Designing a minibinder against urease subunit gamma

The target is urease subunit gamma, a small subunit of the enzyme that hydrolyzes urea. The site is a largely hydrophobic helical surface, bordered by charged residues and the loop at the N-terminus.

Target sequence: MQLTPHEQERLLIHVAADVAEKRRARGLKLNHPEAVALITSHILEGARDGRTVAELMASGRTLLTRDDVMEGIPEMIHDVQVEATFPDGTKLVTVHDPIV

Starting binder, 93 residues: DNYRERTLVIQVPAKDFKDPDYDIDEDETFTITLTVKGGDIYIKVENDDGEIYRYILDKNGNVTLLSADDPEKADMYLYIALMGLVYWLEKNQ

Predicted structure:
Amino acid sequence: MQLTPHEQERLLIHVAADVAEKRRARGLKLNHPEAVALITSHILEGARDGRTVAELMASGRTLLTRDDVMEGIPEMIHDVQVEATFPDGTKLVTVHDPIV
Amino acid sequence: DNYRERTLVIQVPAKDFKDPDYDIDEDETFTITLTVKGGDIYIKVENDDGEIYRYILDKNGNVTLLSADDPEKADMYLYIALMGLVYWLEKNQ
């Protein structure tokens, strides 16, 4: 059985997010793709857990502070959009200005 | 051996990856190749000097180093491949 393109993307995001979290835990400031990976992984996992789109849009803005990321990163990331599979179907989640 | 292969090739400029752990030459561009074969994802990274690093990511999320022109840099190039792919996915939404 082969992975579909969406399954490949989710697997890559999961691995990248694990790497980014270990680096954050060591006190390193995150770069652009690391921040995106953490936010995207949160949304994908929350959707599988059955959280609502509204809950994930709100919680996605609570993951990272300006101190967690390199200078300039909050202003580079305007939106993170994730097509996520919920128990009742696939829905688009958009987190606007996720690093406050 | 009839199997479906999907290949994605992206070029990622090093200047987009400022990192305190890795001494990445910001003038470099990396070529990342993903090949999906069976249930596994094969990752190849090539730098501007023609050095090649190869990894396999299995369906469980485990990464195994297949080969590295400079084994001391294998962790760095895996990091570059993973983050470059996240960056590419974001830009192509």

All structures and outcomes here come from predictions, and none has been measured.

In the starting model, the binder's helix lies across target L12, V15, V19, P33 and V36. Binder strand residues V36, I41 and L57 cover the stretch from target L3 to V15, while binder D19 and D21 form salt bridges with target R23. Each trial is compared with the best design so far, called the template, and substitutions always refer to the binder.

Trial 1 puts L85F in the binder's helix, and the predicted effect is strongly positive. Leucine rests against target L12 alone, whereas phenylalanine also reaches E9 and I13. Nearby, binder L57 gains target L12 and binder L82 gains target A16, although binder V86 loses target I13. The broad ring probably fills space along the target helix that leucine leaves open. L85F enters the template.

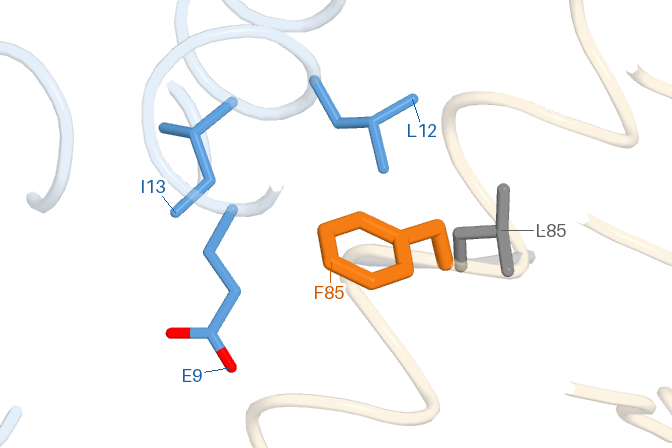
L85F beside target E9, L12 and I13, with the old side chain in gray, the new one in orange and target residues in blue. Dashes in these pictures mark polar contacts in a single prediction; some don't hold up in repeat predictions, and the text doesn't count them.

Trial 2 makes Q93Y at the binder's C-terminus, with a negative predicted effect. In this template the glutamine has no consistent partner, and tyrosine only grazes target E9. Binder E90 also loses its packing against target V36. The ring seems to find nowhere to bury itself, and Q93 stays.

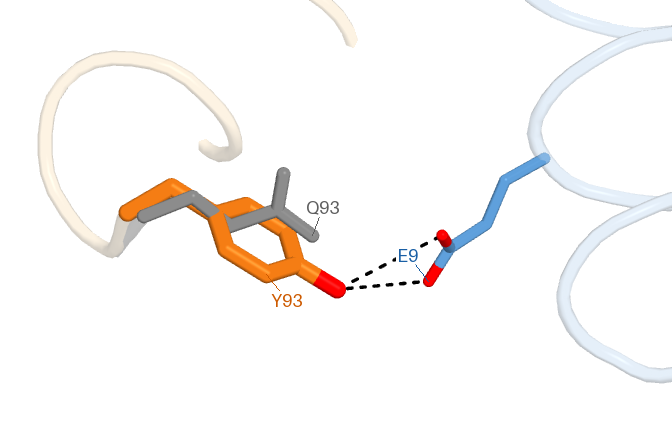
Q93Y with target E9.

Trial 3 combines G61L+M83L, in a strand and the helix respectively. The predicted effect is strongly negative. In the template, G61 just brushes target L11 and V15, and M83 sits among target A16, V19, P33 and E34. The variant cannot be placed reliably on the target, so there are no new contacts to compare. Leucine might crowd the space above the glycine, or its branched shape might fit poorly in place of methionine. Neither substitution is kept.

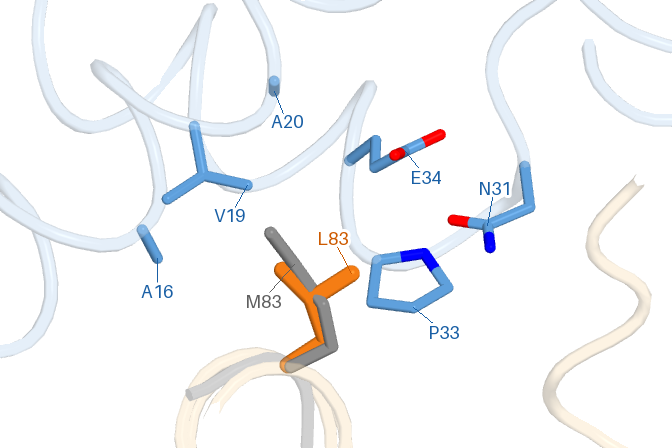
M83L with target A16, V19, A20, N31, P33 and E34.

In trial 4, F85K has a negative predicted effect. Lysine keeps contact with target L12 but gives up E9 and I13. Binder I41 also comes off target L12, and binder L82 off target A16. One might expect lysine to pair with target E9, but no such salt bridge appears, and a thin, charged chain is probably a poor cover for this patch.

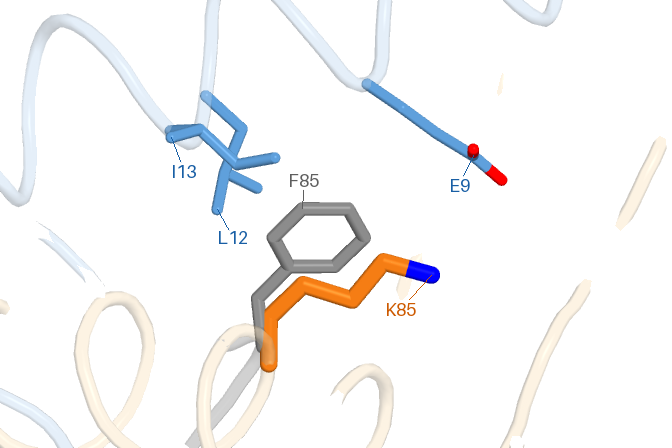
F85K with target E9, L12 and I13.

Trial 5 tries F85M, and the predicted effect is negative. Of the target residues under the ring, methionine keeps only a faint contact with L12, and binder L82 again loses target A16. With leucine, lysine and methionine all ranking below phenylalanine, the likely lesson is that ring size and shape matter beyond hydrophobicity alone. The template keeps F85.

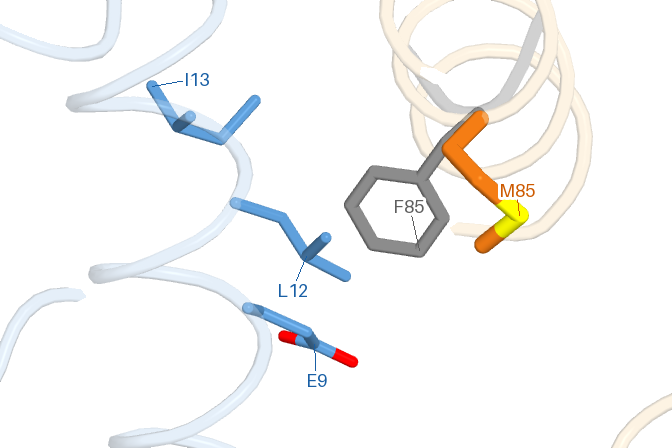
F85M with target E9, L12 and I13.

Trial 6 places L57W on a binder strand, where its predicted effect is strongly negative. Leucine nestles against target L11, L12 and V15, while the tryptophan variant has no dependable bound arrangement. A plausible reading is that the indole is too large for the gap between the binder's sheet and the target helix. L57 remains.

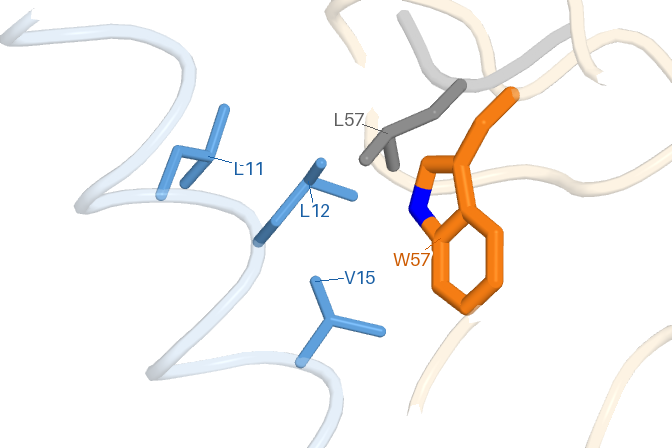
L57W with target L11, L12 and V15.

Trial 7 is the loop substitution G39N, and the predicted effect is positive. Glycine skims target Q2 and L3, and asparagine adds only a light touch on M1. The larger changes are next door: binder G38 gains a backbone-to-backbone hydrogen bond with target L3, and binder V36 now packs against target Q2 and L3. The substitution may therefore act indirectly, by favoring a loop shape that fits the target's N-terminus. G39N is carried forward.

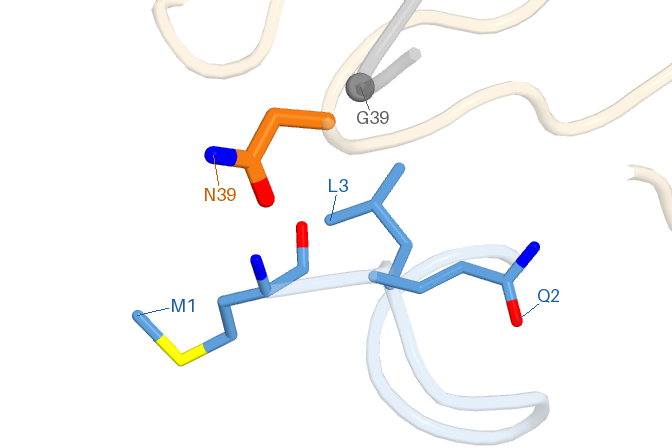
G39N with target M1, Q2 and L3.

For trial 8, V36I in the strand leading into that loop, the predicted effect is negative. Valine contacts target Q2, L3 and Q8, but isoleucine holds only Q8, and binder I41 loses target L11. Even one extra carbon may be enough to nudge the target's N-terminal segment away. The template retains valine.

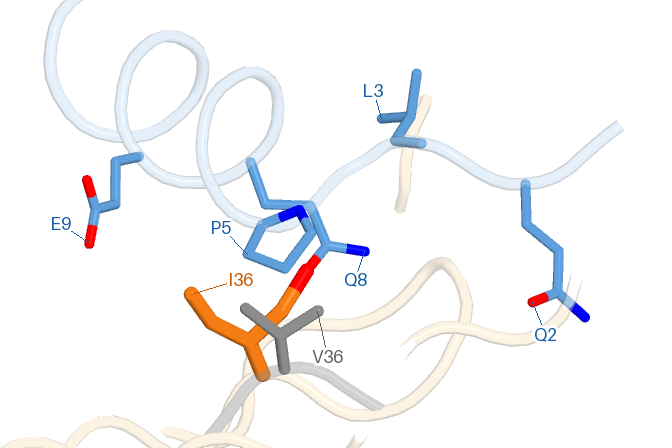
V36I with target Q2, L3, P5, Q8 and E9.

Trial 9 makes N39G+I41V, giving a negative predicted effect. The restored loop glycine only grazes target L3 and Q8. On the strand, isoleucine spans target L3, Q8, L11 and L12, whereas the shorter valine reaches Q8 alone. Binder R6 loses its hydrogen bonds to target Q8 and the L3 backbone, and binder V36 loses target Q2. Valine probably underfills the site, but N39G also undoes a favorable substitution, so the share due to I41V is unknown. The template is unchanged.

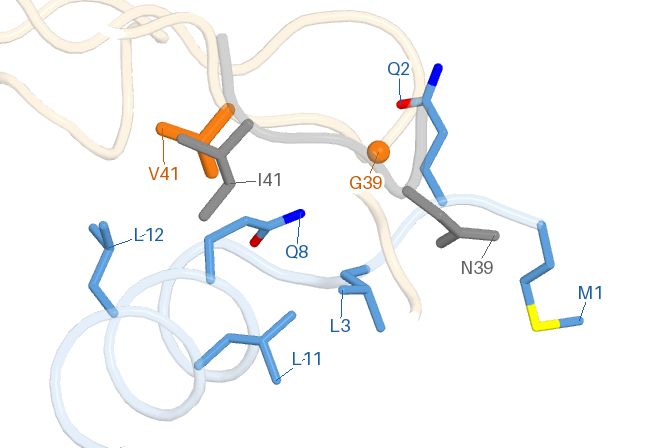
N39G+I41V with target M1, Q2, L3, Q8, L11 and L12.

Trial 10 pairs two loop substitutions, K18G+N39G, and the predicted effect is negative. Glycine at 18 preserves the backbone hydrogen bond to target N31 but loses lysine's packing against target M70. The contacts that arrived with N39 disappear too: binder G38 with target L3, and binder V36 with target Q2 and L3. That reversal could explain the result without any contribution from K18G. Both K18 and N39 stay.

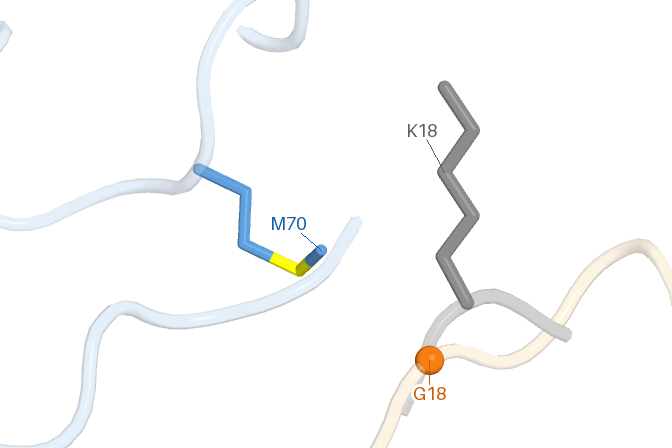
K18G with target M70.

Trial 11 introduces G38D, whose predicted effect is negative. The loop's backbone hydrogen bond with target L3 survives, but binder R6 loses its packing against target P5 and its hydrogen bond to target Q8, and binder V36 parts from target Q2. Glycine allows tight turns and close approaches, so a side chain here may disturb the surrounding fit. G38 is retained.

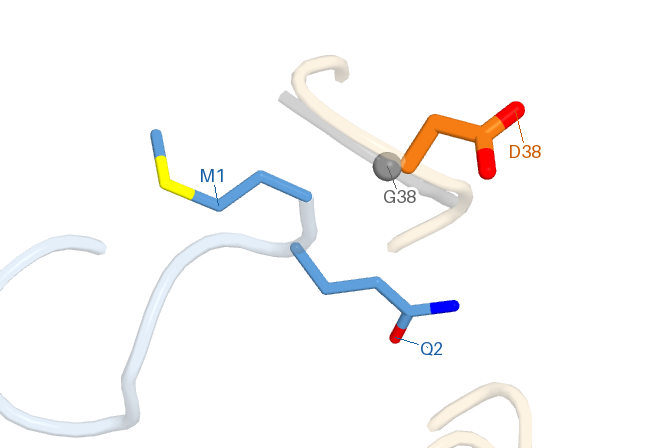
G38D with target M1 and Q2.

Trial 12 makes E90T near the end of the binder's helix, and the predicted effect is neutral. Glutamate hydrogen-bonds to target H32, while threonine instead packs against target H32 and V36. This looks like an even exchange of a polar contact for a little burial, and the template keeps E90.

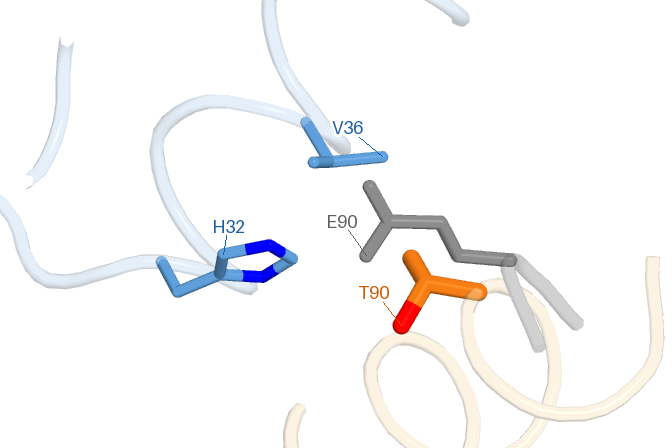
E90T with target H32 and V36.

In trial 13, the loop substitutions D21Y+N39I have a neutral predicted effect. Aspartate lies against target R23 and forms salt bridges with R23 and R26, all of which tyrosine trades for packing against target L28. Isoleucine at 39 stays peripheral, brushing target M1 and L3 but no longer Q2. Either both changes are tolerated or they offset each other, so neither these salt bridges nor asparagine itself appears indispensable. The pair is not adopted.

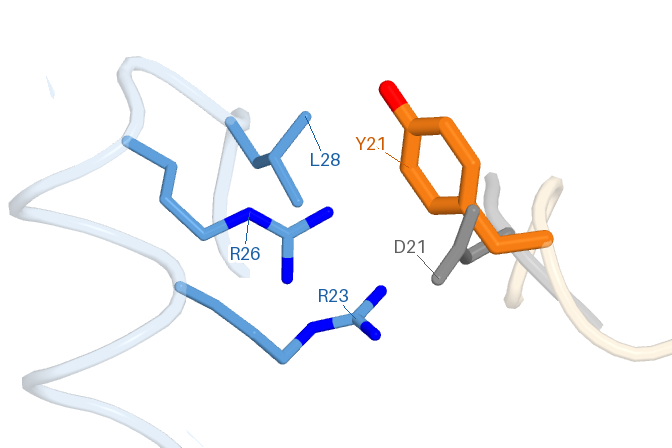
D21Y with target R23, R26 and L28.

Trial 14 replaces two glycines with G38S+G61I, and the predicted effect is strongly negative. Serine loses the backbone hydrogen bond to target L3 and only skims Q2 and L3. Binder R6 loses its hydrogen bond to target Q8, and binder V36 its contact with target Q2. At 61, isoleucine presses against target L11 and H14, where glycine lightly meets L11 and V15. That bulk may prop the sheet away from the target, though the loop change could also be responsible. Both glycines stay.

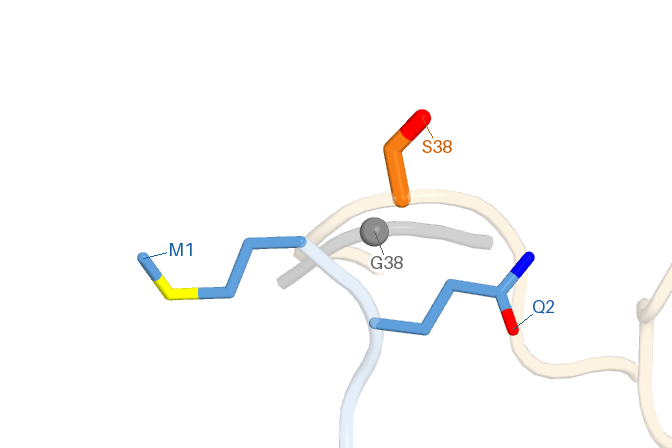
G38S with target M1 and Q2.

Trial 15 tests M83F in the helix, with a neutral predicted effect. Phenylalanine keeps methionine's contacts with target A16, V19, P33 and E34 and adds A20, while binder I41 loses target L11. The pocket seems to accept a ring without rewarding it, so M83 remains.

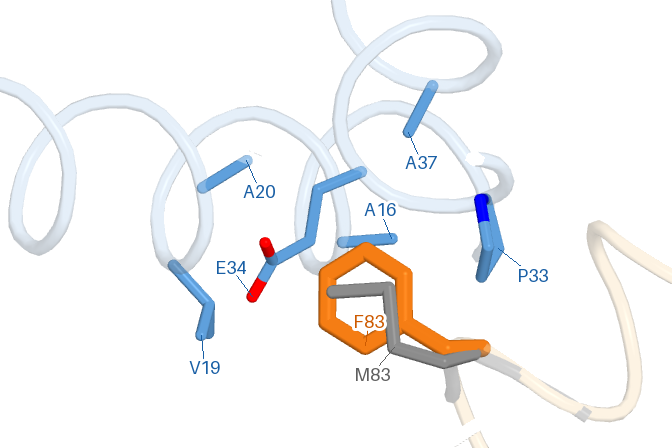
M83F with target A16, V19, A20, P33, E34 and A37.

Trial 16 combines D16I+E90Y, in a loop and the helix, and the predicted effect is positive. Aspartate at 16 has no regular partner, and isoleucine only brushes target N31 and P33. At 90, glutamate's hydrogen bond to target H32 gives way to a tyrosine that packs against target H32, V36 and I77 and hydrogen-bonds to the backbone of M76 and H78. Binder P20 also gains target L28, while binder Q93 gains packing against target V80 and a hydrogen bond to the target D79 backbone. Tyrosine's ring and hydroxyl plausibly suit this mix of hydrophobic surface and exposed backbone, but neither substitution is tested alone, so the credit belongs to the pair. Both join the template.

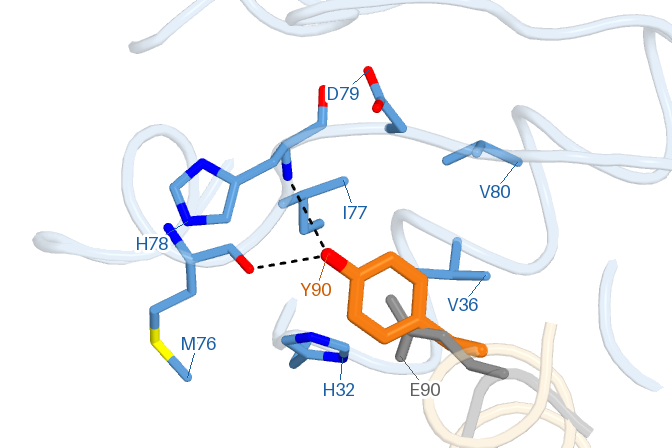
E90Y with target H32, V36, M76, I77, H78, D79 and V80.

Trial 17 puts Y79R in the helix, and the predicted effect is neutral. Tyrosine lies against target V19 and E34 and hydrogen-bonds to N31 and E34. Arginine keeps target V19, drops those hydrogen bonds and sits against the like-charged target R23. Binder Q93 also loses target V80. The contacts do not explain why this is tolerated. The template keeps Y79.

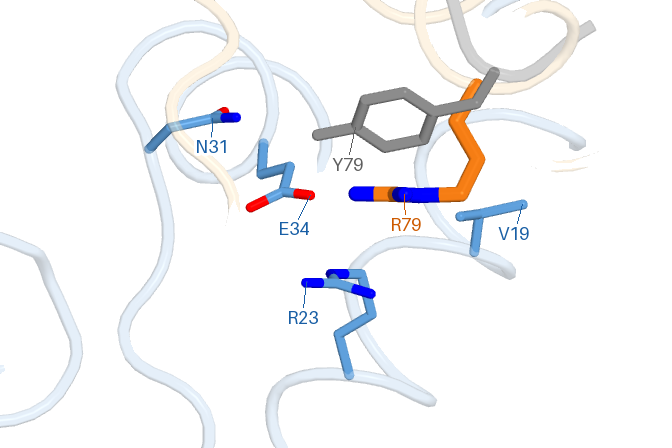
Y79R with target V19, R23, N31 and E34.

The best design of the series carries L85F+G39N+D16I+E90Y. It ranks far above the start in predicted binding, and its interface is modelled with confidence.

Its sequence: DNYRERTLVIQVPAKIFKDPDYDIDEDETFTITLTVKGNDIYIKVENDDGEIYRYILDKNGNVTLLSADDPEKADMYLYIALMGFVYWLYKNQ

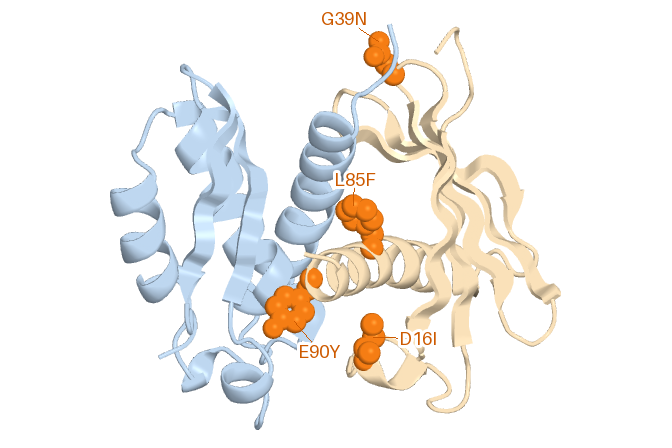
The whole final complex, with the target in pale blue, the binder in pale orange and the side chains from D16I, G39N, L85F and E90Y as orange spheres.

For this target, the predictions favor a hydrophobic center with closely matched side chains. On the binder's helix, L82, M83, F85, V86 and L89 cover the target's helical face. The clearest preference is phenylalanine at 85, over target E9 and L12, while 83 accepts methionine or phenylalanine. On the binder's strands, they favor aliphatic residues of moderate size: valine at 36, leucine at 57 and, less certainly, isoleucine at 41.

At the edges, the predictions favor hydrogen bonds to the target's backbone. Binder G38, with N39 beside it, pairs with target L3, and binder Y90, favored together with I16, reaches target M76 and H78. The side-chain polar contacts of binder D21 and Y79 look more replaceable. The changes to avoid are leucine, methionine or lysine at 85, extra bulk at 36 or 57, aspartate at 38, a return to glycine at 39 and tyrosine at 93. Keeping glycine at 61 also looks prudent, since both variants that enlarge it have strongly negative predicted effects, although each carries a second substitution.